Mutating a minibinder against a Pseudomonas chaperone

The target is a molecular chaperone from Pseudomonas, possibly just one domain of it: MRSLPLLLLASLLVLGQPARANVVIAGTRVVYPADKQEVTLQLSNVGEQPALVQAWIDDDENARSPNGSEAPFVIMPPIARIGPGKSQTLRIAYTGEQTPDERESVYWLNVLDVPPRPADIATKNYMQISIRSQIKLLFRPANLPGSADAAAGQLEWSLVAHAGKAALKVANPSRYHVSLSAVELEAGAKPVSAGGGMVGPGQELELPLDAPPVPPGQNVTVRYVWINDHGAAVPGSKRL

The starting binder is: DLEEEYKRLLEVFKKYVPDASEEELEEFIEKLDEFIESLEDSEESEIPNIIKIPGGIYLDIYYVKKK

Predicted starting complex, target first:
């Protein structure tokens, strides 16, 4: 008798949550070899409801919609309805008039999962919540020096100080982007996190540390995790 | 009812970030509070309000007022 109200409450909570679509992208990045006319990417609806998706590529990570996109790509199809448990293959083709050949370029692929409009709620205040998944598209010219796999080991690390705090500077002399999911400084017994980021070809990034400047002559090691072409986390280190 | 919409957004966060740390949850709640406060003082926008959550996922939110 006393546990019956708790069971009824739990049952009501479950019944109050309708099933939804859930569209996932196969992979965390797309590598586009510049000598290919197209590449493919698979979307899967792992939810219990049909999904309407819109896909586009932008040259601005912060772009909010497909309107006004100037990225030199087309996606086929750009809009798709994906049934529960079904998949959709996107074909992605480069459309630029010239093919850059000196360094890798980055673009952002967006997949927007648009929920259906409720028929009865049109007369009420409501929120329409759309899920947008974003991954990198790496446009990679053929015959670049080195390799994407070697680029992380070519990073040049240094310590700097600003306003009484340490910071790490990382320079990327390679022709490839290096995505760092985690960076730590080991200076003594306790490592200090520096967060992460992407360092483009020929670019540098400054990663602040919540730590005082390191005394001269102290042994320090940068430990980092970078993400390879397959989306795998790969550890690395560099003694400074 | 803004309280109901607040709860919906929190449920969406828990669905897409089920293993969120306390710091990630607190950061989301701060963004959510700021967003809800902005709705009380502003007109509808044709541009969505965007909340970034872990895993390369964005919540694109349109608040539609009754006509």
């Amino acid at each position: 008798m006393r546990s019956l109200p708790l069971l009824l409450l739990a049952s009501l909570l479950v019944l109050g949550q309708p099933a939804r679509a859930n569209v996932v992208i196969a992979g965390t990045r797309v590598v586009y070899p510049a000598d290919k006319q197209e590449v493919t990417l698979q979307l899967s609806n792992v939810g219990e409801q049909p999904a309407l998706v819109q896909a586009w590529i932008d040259d601005d990570e912060n772009a909010r919609s497909p309107n006004g996109s100037e990225a030199p790509f087309v996606i086929m199809p750009p809009i798709a309805r994906i049934g529960p448990g079904k998949s959709q293959t996107l074909r992605i083709a480069y459309t630029g008039e010239q093919t850059p050949d000196e360094r890798e370029s980055v673009y952002w692929l967006n997949v927007l999962d648009v929920p259906p409009r409720p028929a009865d709620i049109a007369t009420k205040n409501y929120m329409q919540i759309s899920i947008r998944s974003q991954i990198k598209l790496l446009f990679r010219p053929a015959n670049l020096p080195g390799s994407a796999d070697a680029a992380a080991g070519q990073l040049e690390w240094s310590l700097v100080a600003h306003a009484g705090k340490a910071a790490l500077k990382v320079a990327n002399p390679s022709r490839y982007h290096v995505s760092l999911s985690a960076v730590e400084l080991e200076a003594g017994a306790k490592p200090v996190s520096a967060g992460g980021g992407m360092v483009g070809p020929g670019q540098e990034l400054e990663l602040p540390l919540d730590a005082p400047p390191v005394p001269p002559g102290q042994n320090v090691t940068v430990r980092y995790v970078w993400i390879n072409d397959h989306g795998a986390a790969v550890p690395g280190s560099k003694r400074l | 009812d803004l309280e109901e919409e607040y709860k919906r957004l929190l449920e969406v966060f828990k669905k897409y970030v089920p293993d969120a740390s306390e710091e990630e949850l607190e950061e989301f709640i701060e963004k959510l509070d700021e967003f809800i406060e902005s709705l009380e003082d502003s007109e509808e926008s044709e541009i969505p309000n965007i909340i970034k959550i872990p895993g390369g996922i964005y919540l694109d939110i349109y608040y539609v007022k009754k006509k």

Every structure and binding effect here is a computed prediction, and none has been measured.

Q: The binder's Ile57, on its second strand, only grazes the target's Ile131, Arg132 and Ser133. Would I57K be a step backward?

A: No, the prediction is closer to standing still. Lysine brushes the same residues, which suggests this side chain contributes little. The starting design remains the parent, the best design so far, on which each mutation is made.

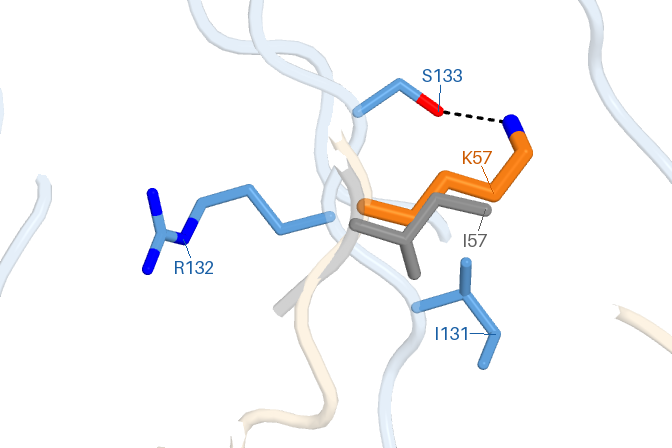
I57K beside the target's Ile131, Arg132 and Ser133, with the old side chain gray, the new one orange and target residues blue. In every panel, a dashed line is a polar contact in that particular model; only those that persist from model to model count as bonds in the text.

Q: Consider E5L, in the binder's first helix, where Glu5 rests against the target's Met127. Does it raise, lower or preserve binding?

A: It preserves predicted binding, so the parent stays. Leucine also lies against Met127, which gains the binder's Arg8 as a packing partner and loses its Phe35. A greasier side chain here is apparently not enough to help.

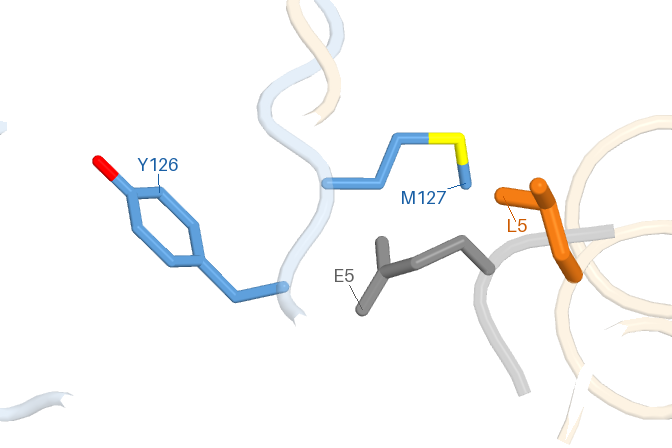
E5L with the target's Tyr126 and Met127.

Q: The binder's Leu39, in the second helix, lightly touches the target's Met127. True or false: L39N would boost affinity.

A: False; predicted affinity goes down. Asparagine makes no lasting target contact, and the binder's Tyr63 comes away from the target's Asn125 and Tyr126. Leucine may support the nearby packing in a way that a polar residue cannot.

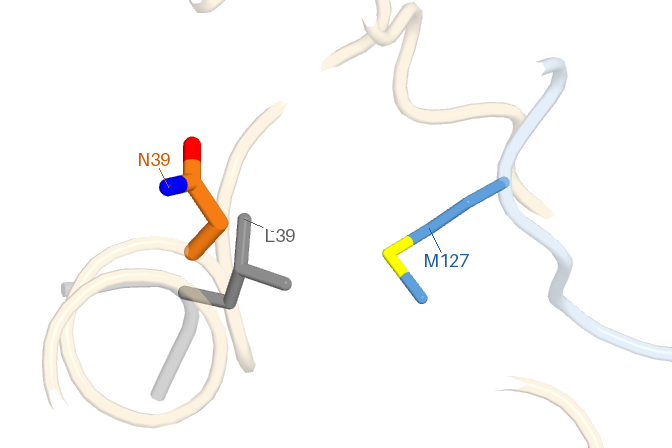
L39N near the target's Met127.

Q: The binder's Leu9, in the first helix, sits against the target's Met127 and Ile129. True or false: relative to the parent, L9H would favor binding.

A: False; it is predicted to disfavor binding strongly. The complex cannot be modelled with confidence, so there are no new contacts to trust. A polar ring is probably a poor match for these oily target side chains.

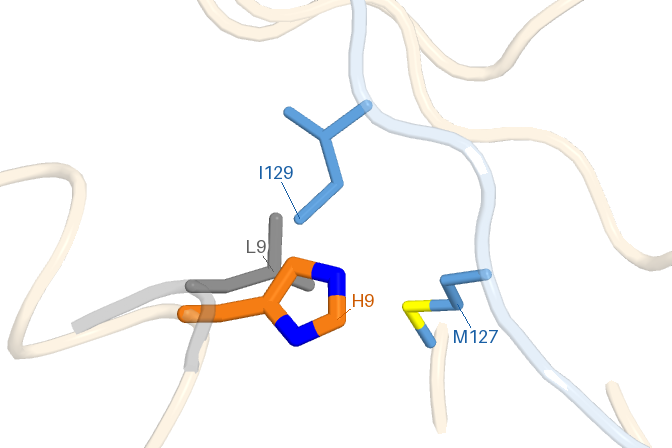
L9H laid onto the parent's pose, with the target's Met127 and Ile129.

Q: The binder's Gly56, in the loop before the second strand, hydrogen-bonds to the target's Gln134, backbone to backbone. Would G56N be a step backward?

A: No, it is a predicted step forward, and this becomes the parent. The backbone bond survives, and the binder's Tyr63 gains a hydrogen bond to the target's Asn125. That bond also appeared with I57K and E5L, to no benefit, so it is a weak explanation. Replacing flexible glycine may instead steady the loop.

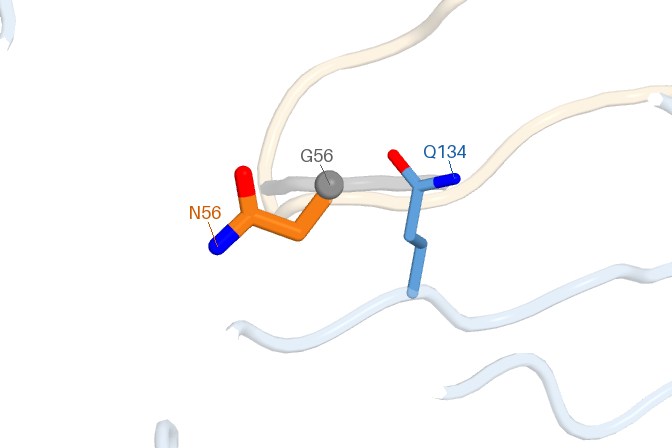
G56N beside the target's Gln134.

Q: Consider I36P, in the binder's second helix, where Ile36 has no consistent contact with the target. Does it raise, lower or preserve binding?

A: It lowers predicted binding. Proline makes no steady contact either, but the binder's Tyr63 loses its hold on the target's Asn125 and Tyr126, and its Lys67 nears the like-charged target Arg117. Proline within a helix breaks the backbone hydrogen bonding, so a distortion may be spreading to the interface.

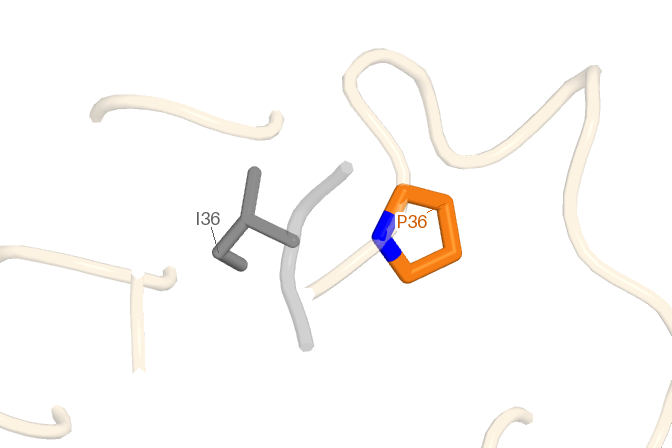
I36P, with the parent laid onto the new pose and no target residue close enough to draw.

Q: The binder's Lys65, just past the second strand, brushes the target's Asn125. True or false: K65Y would boost affinity.

A: False; predicted affinity falls sharply. Tyrosine touches Asn125 just as lightly, and the binder's Tyr63 loses its hydrogen bond to that residue. So small a change in contacts does not explain so large a drop.

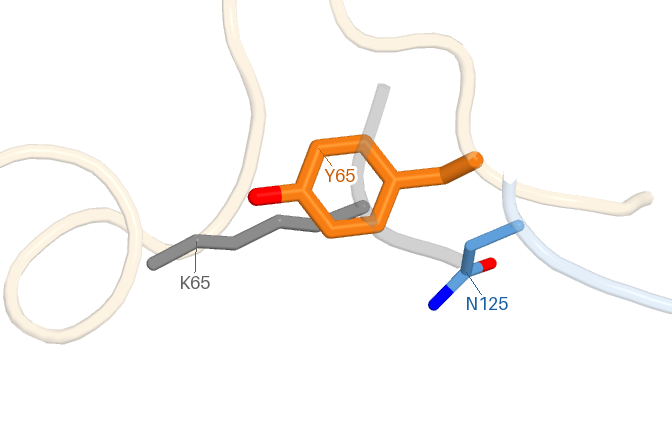
K65Y next to the target's Asn125.

Q: The binder's Asp60, on the second strand, pairs its backbone with the target's Ser130, and both packs and forms a salt bridge with the target's Arg132. True or false: relative to the parent, D60K would favor binding.

A: False; the model has it weakening binding. Lysine keeps the backbone bond and leans on Ser130, but the contacts with Arg132 are gone. The likely cost is putting a positive charge where the arginine had a negative partner.

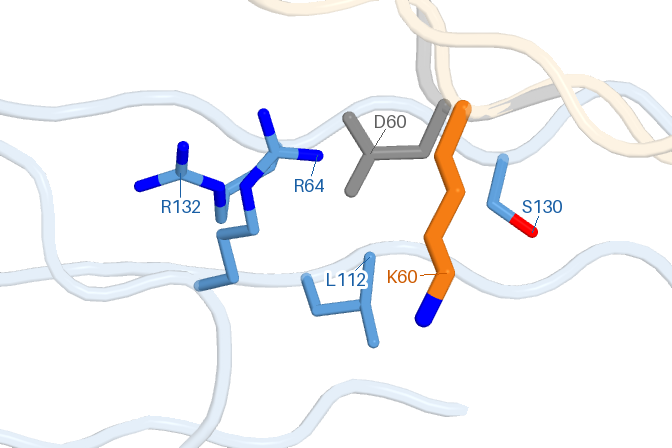
D60K among the target's Arg64, Leu112, Ser130 and Arg132.

Q: The parent still has Glu5 resting on the target's Met127. Would E5P be a step backward?

A: No, predicted binding improves, and the new parent carries both E5P and G56N. Proline packs on Met127, and the binder's Arg8 again moves in as its Phe35 leaves. Leucine caused the same exchange without a gain, so these contacts do not explain the result. Proline is often tolerated near the start of a helix, and its rigidity may help here.

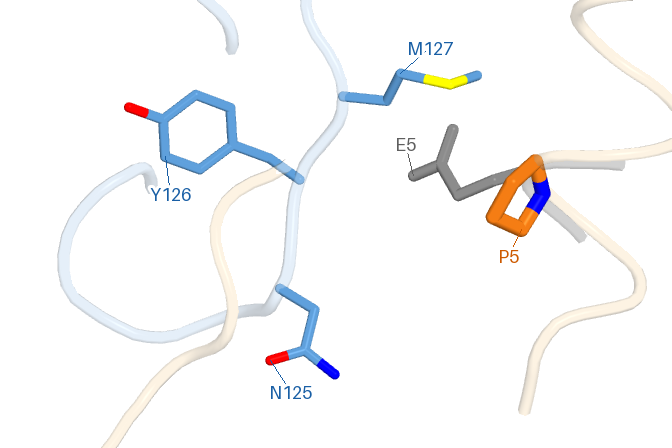
E5P with the target's Asn125, Tyr126 and Met127.

Q: Consider N56Q, where the binder's Asn56 holds the backbone bond to the target's Gln134. Does it raise, lower or preserve binding?

A: It preserves computed binding, and Asn56 stays. Glutamine keeps that bond and adds one from its side chain to the backbone of Gln134, with no clear reward. This fits the idea that leaving glycine behind matters more than which amide replaces it.

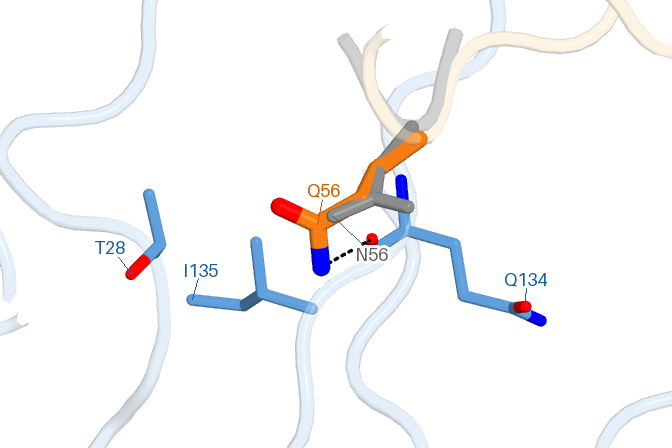
N56Q with the target's Thr28, Gln134 and Ile135.

Q: The binder's Leu9 lies on the target's Met127 and Ile129. True or false: L9E would boost affinity.

A: False; affinity is predicted to drop steeply. Glutamate still reaches both residues, but the binder's Pro5 and Arg8 come off Met127, and new contacts from its Val12 and Leu32 do not compensate. Burying a charge against a hydrophobic surface is probably the penalty.

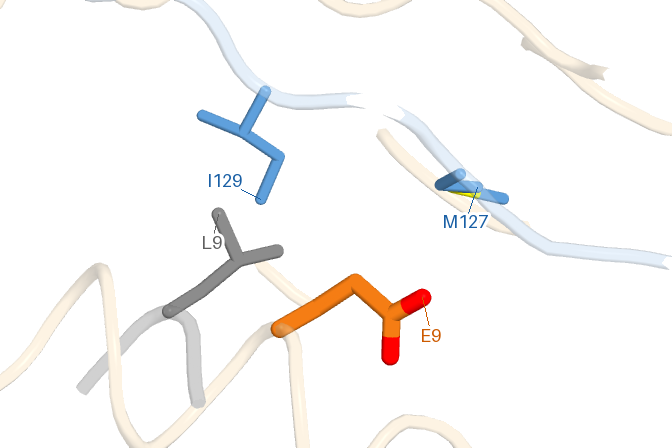
L9E against the target's Met127 and Ile129.

Q: The binder's Tyr62, on the second strand, pairs its backbone with the target's Gln128. True or false: relative to the parent, Y62Q would favor binding.

A: False; predicted binding is about the same, so the parent is kept. Glutamine makes the same backbone bond, which suggests the ring is dispensable.

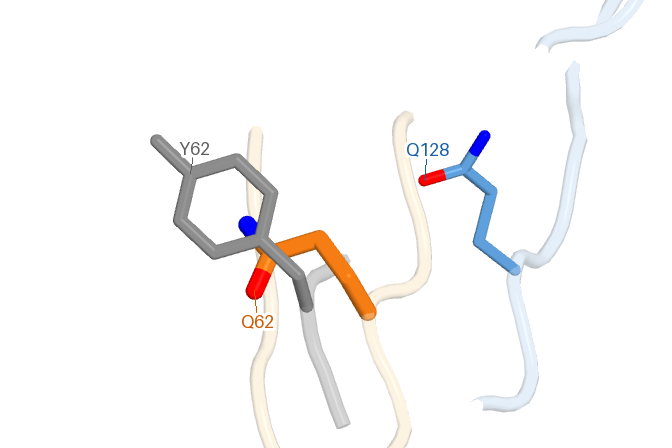
Y62Q opposite the target's Gln128.

Q: The binder's Tyr16, in the first helix, packs against the target's Asn22 and Ile131. Would Y16H be a step backward?

A: No, the model shows little movement either way, and Tyr16 is retained. Histidine lets go of Asn22 but stays on Ile131, so a smaller ring seems to suffice.

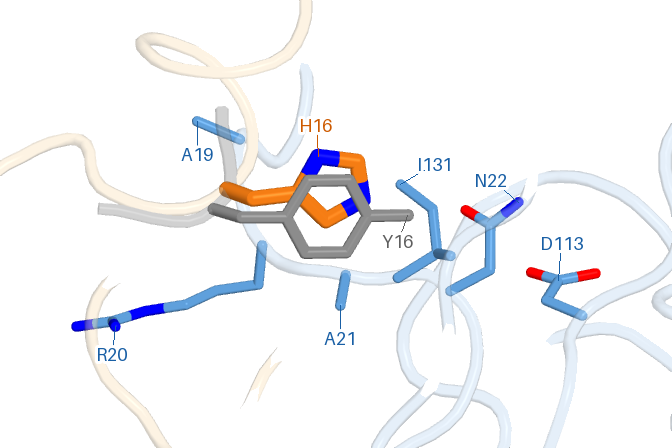
Y16H with the target's Ala19, Arg20, Ala21, Asn22, Asp113 and Ile131.

Q: Consider L9A, which shortens the binder's leucine lying on the target's Met127 and Ile129. Does it raise, lower or preserve binding?

A: It lowers predicted binding by a wide margin. Alanine hardly reaches Ile129, and Met127 loses its packing with the binder's positions 8, 9 and 63, although Phe35 returns to it. Being nonpolar is apparently not enough if the side chain leaves a gap.

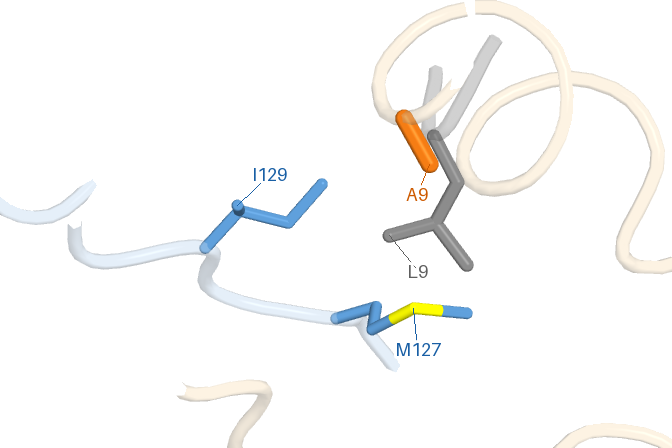
L9A with the target's Met127 and Ile129.

Q: L9W puts a larger side chain in place of the binder's Leu9, which meets the target's Met127 and Ile129. True or false: it would boost affinity.

A: False; the prediction is much worse, and no reliable bound structure emerges. Tryptophan may simply be too bulky. Taken with histidine, glutamate and alanine, it suggests a site that is selective for both size and hydrophobicity.

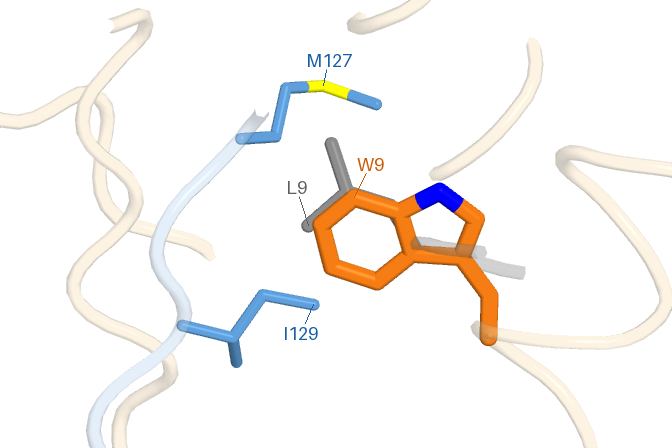
L9W with the target's Met127 and Ile129.

The best design overall carries E5P and G56N. It is predicted to bind far better than the start, with a confidently modelled interface: DLEEPYKRLLEVFKKYVPDASEEELEEFIEKLDEFIESLEDSEESEIPNIIKIPGNIYLDIYYVKKK

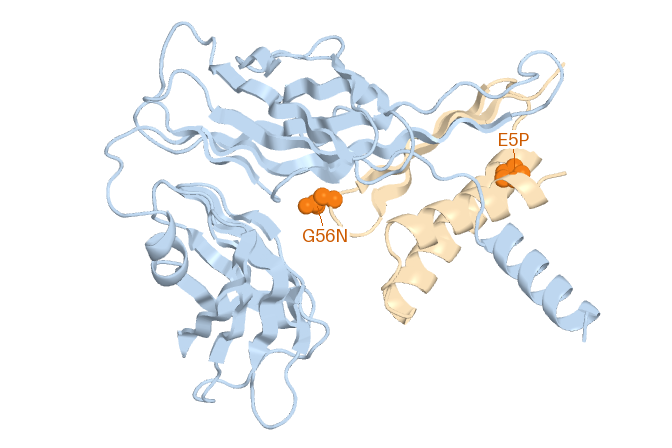
The final complex, with the target pale blue, the binder pale orange and the side chains that differ from the start as orange spheres.

The predictions favor a binder that lays a strand along the target's Tyr126 to Gln134, pairing backbones through binder positions 56, 58, 60, 62 and 64. Along it, a negative side chain at 60 suits the target's Arg132, while 57 and 62 tolerate the polar replacements tried. The binder's Tyr58, Ile61 and Tyr63 also pack on this stretch, though they were never varied.

Against the target's Met127 and Ile129, the models favor a medium-sized hydrophobic side chain, with leucine at binder position 9 far ahead of every alternative tried. They also favor proline at 5 and an amide at 56, and accept either tyrosine or histidine at 16. The changes they disfavor are a polar, tiny or bulky residue at 9, a positive charge at 60, proline at 36, asparagine at 39 and tyrosine at 65. The last three are a reminder that residues with little or no target contact can still matter.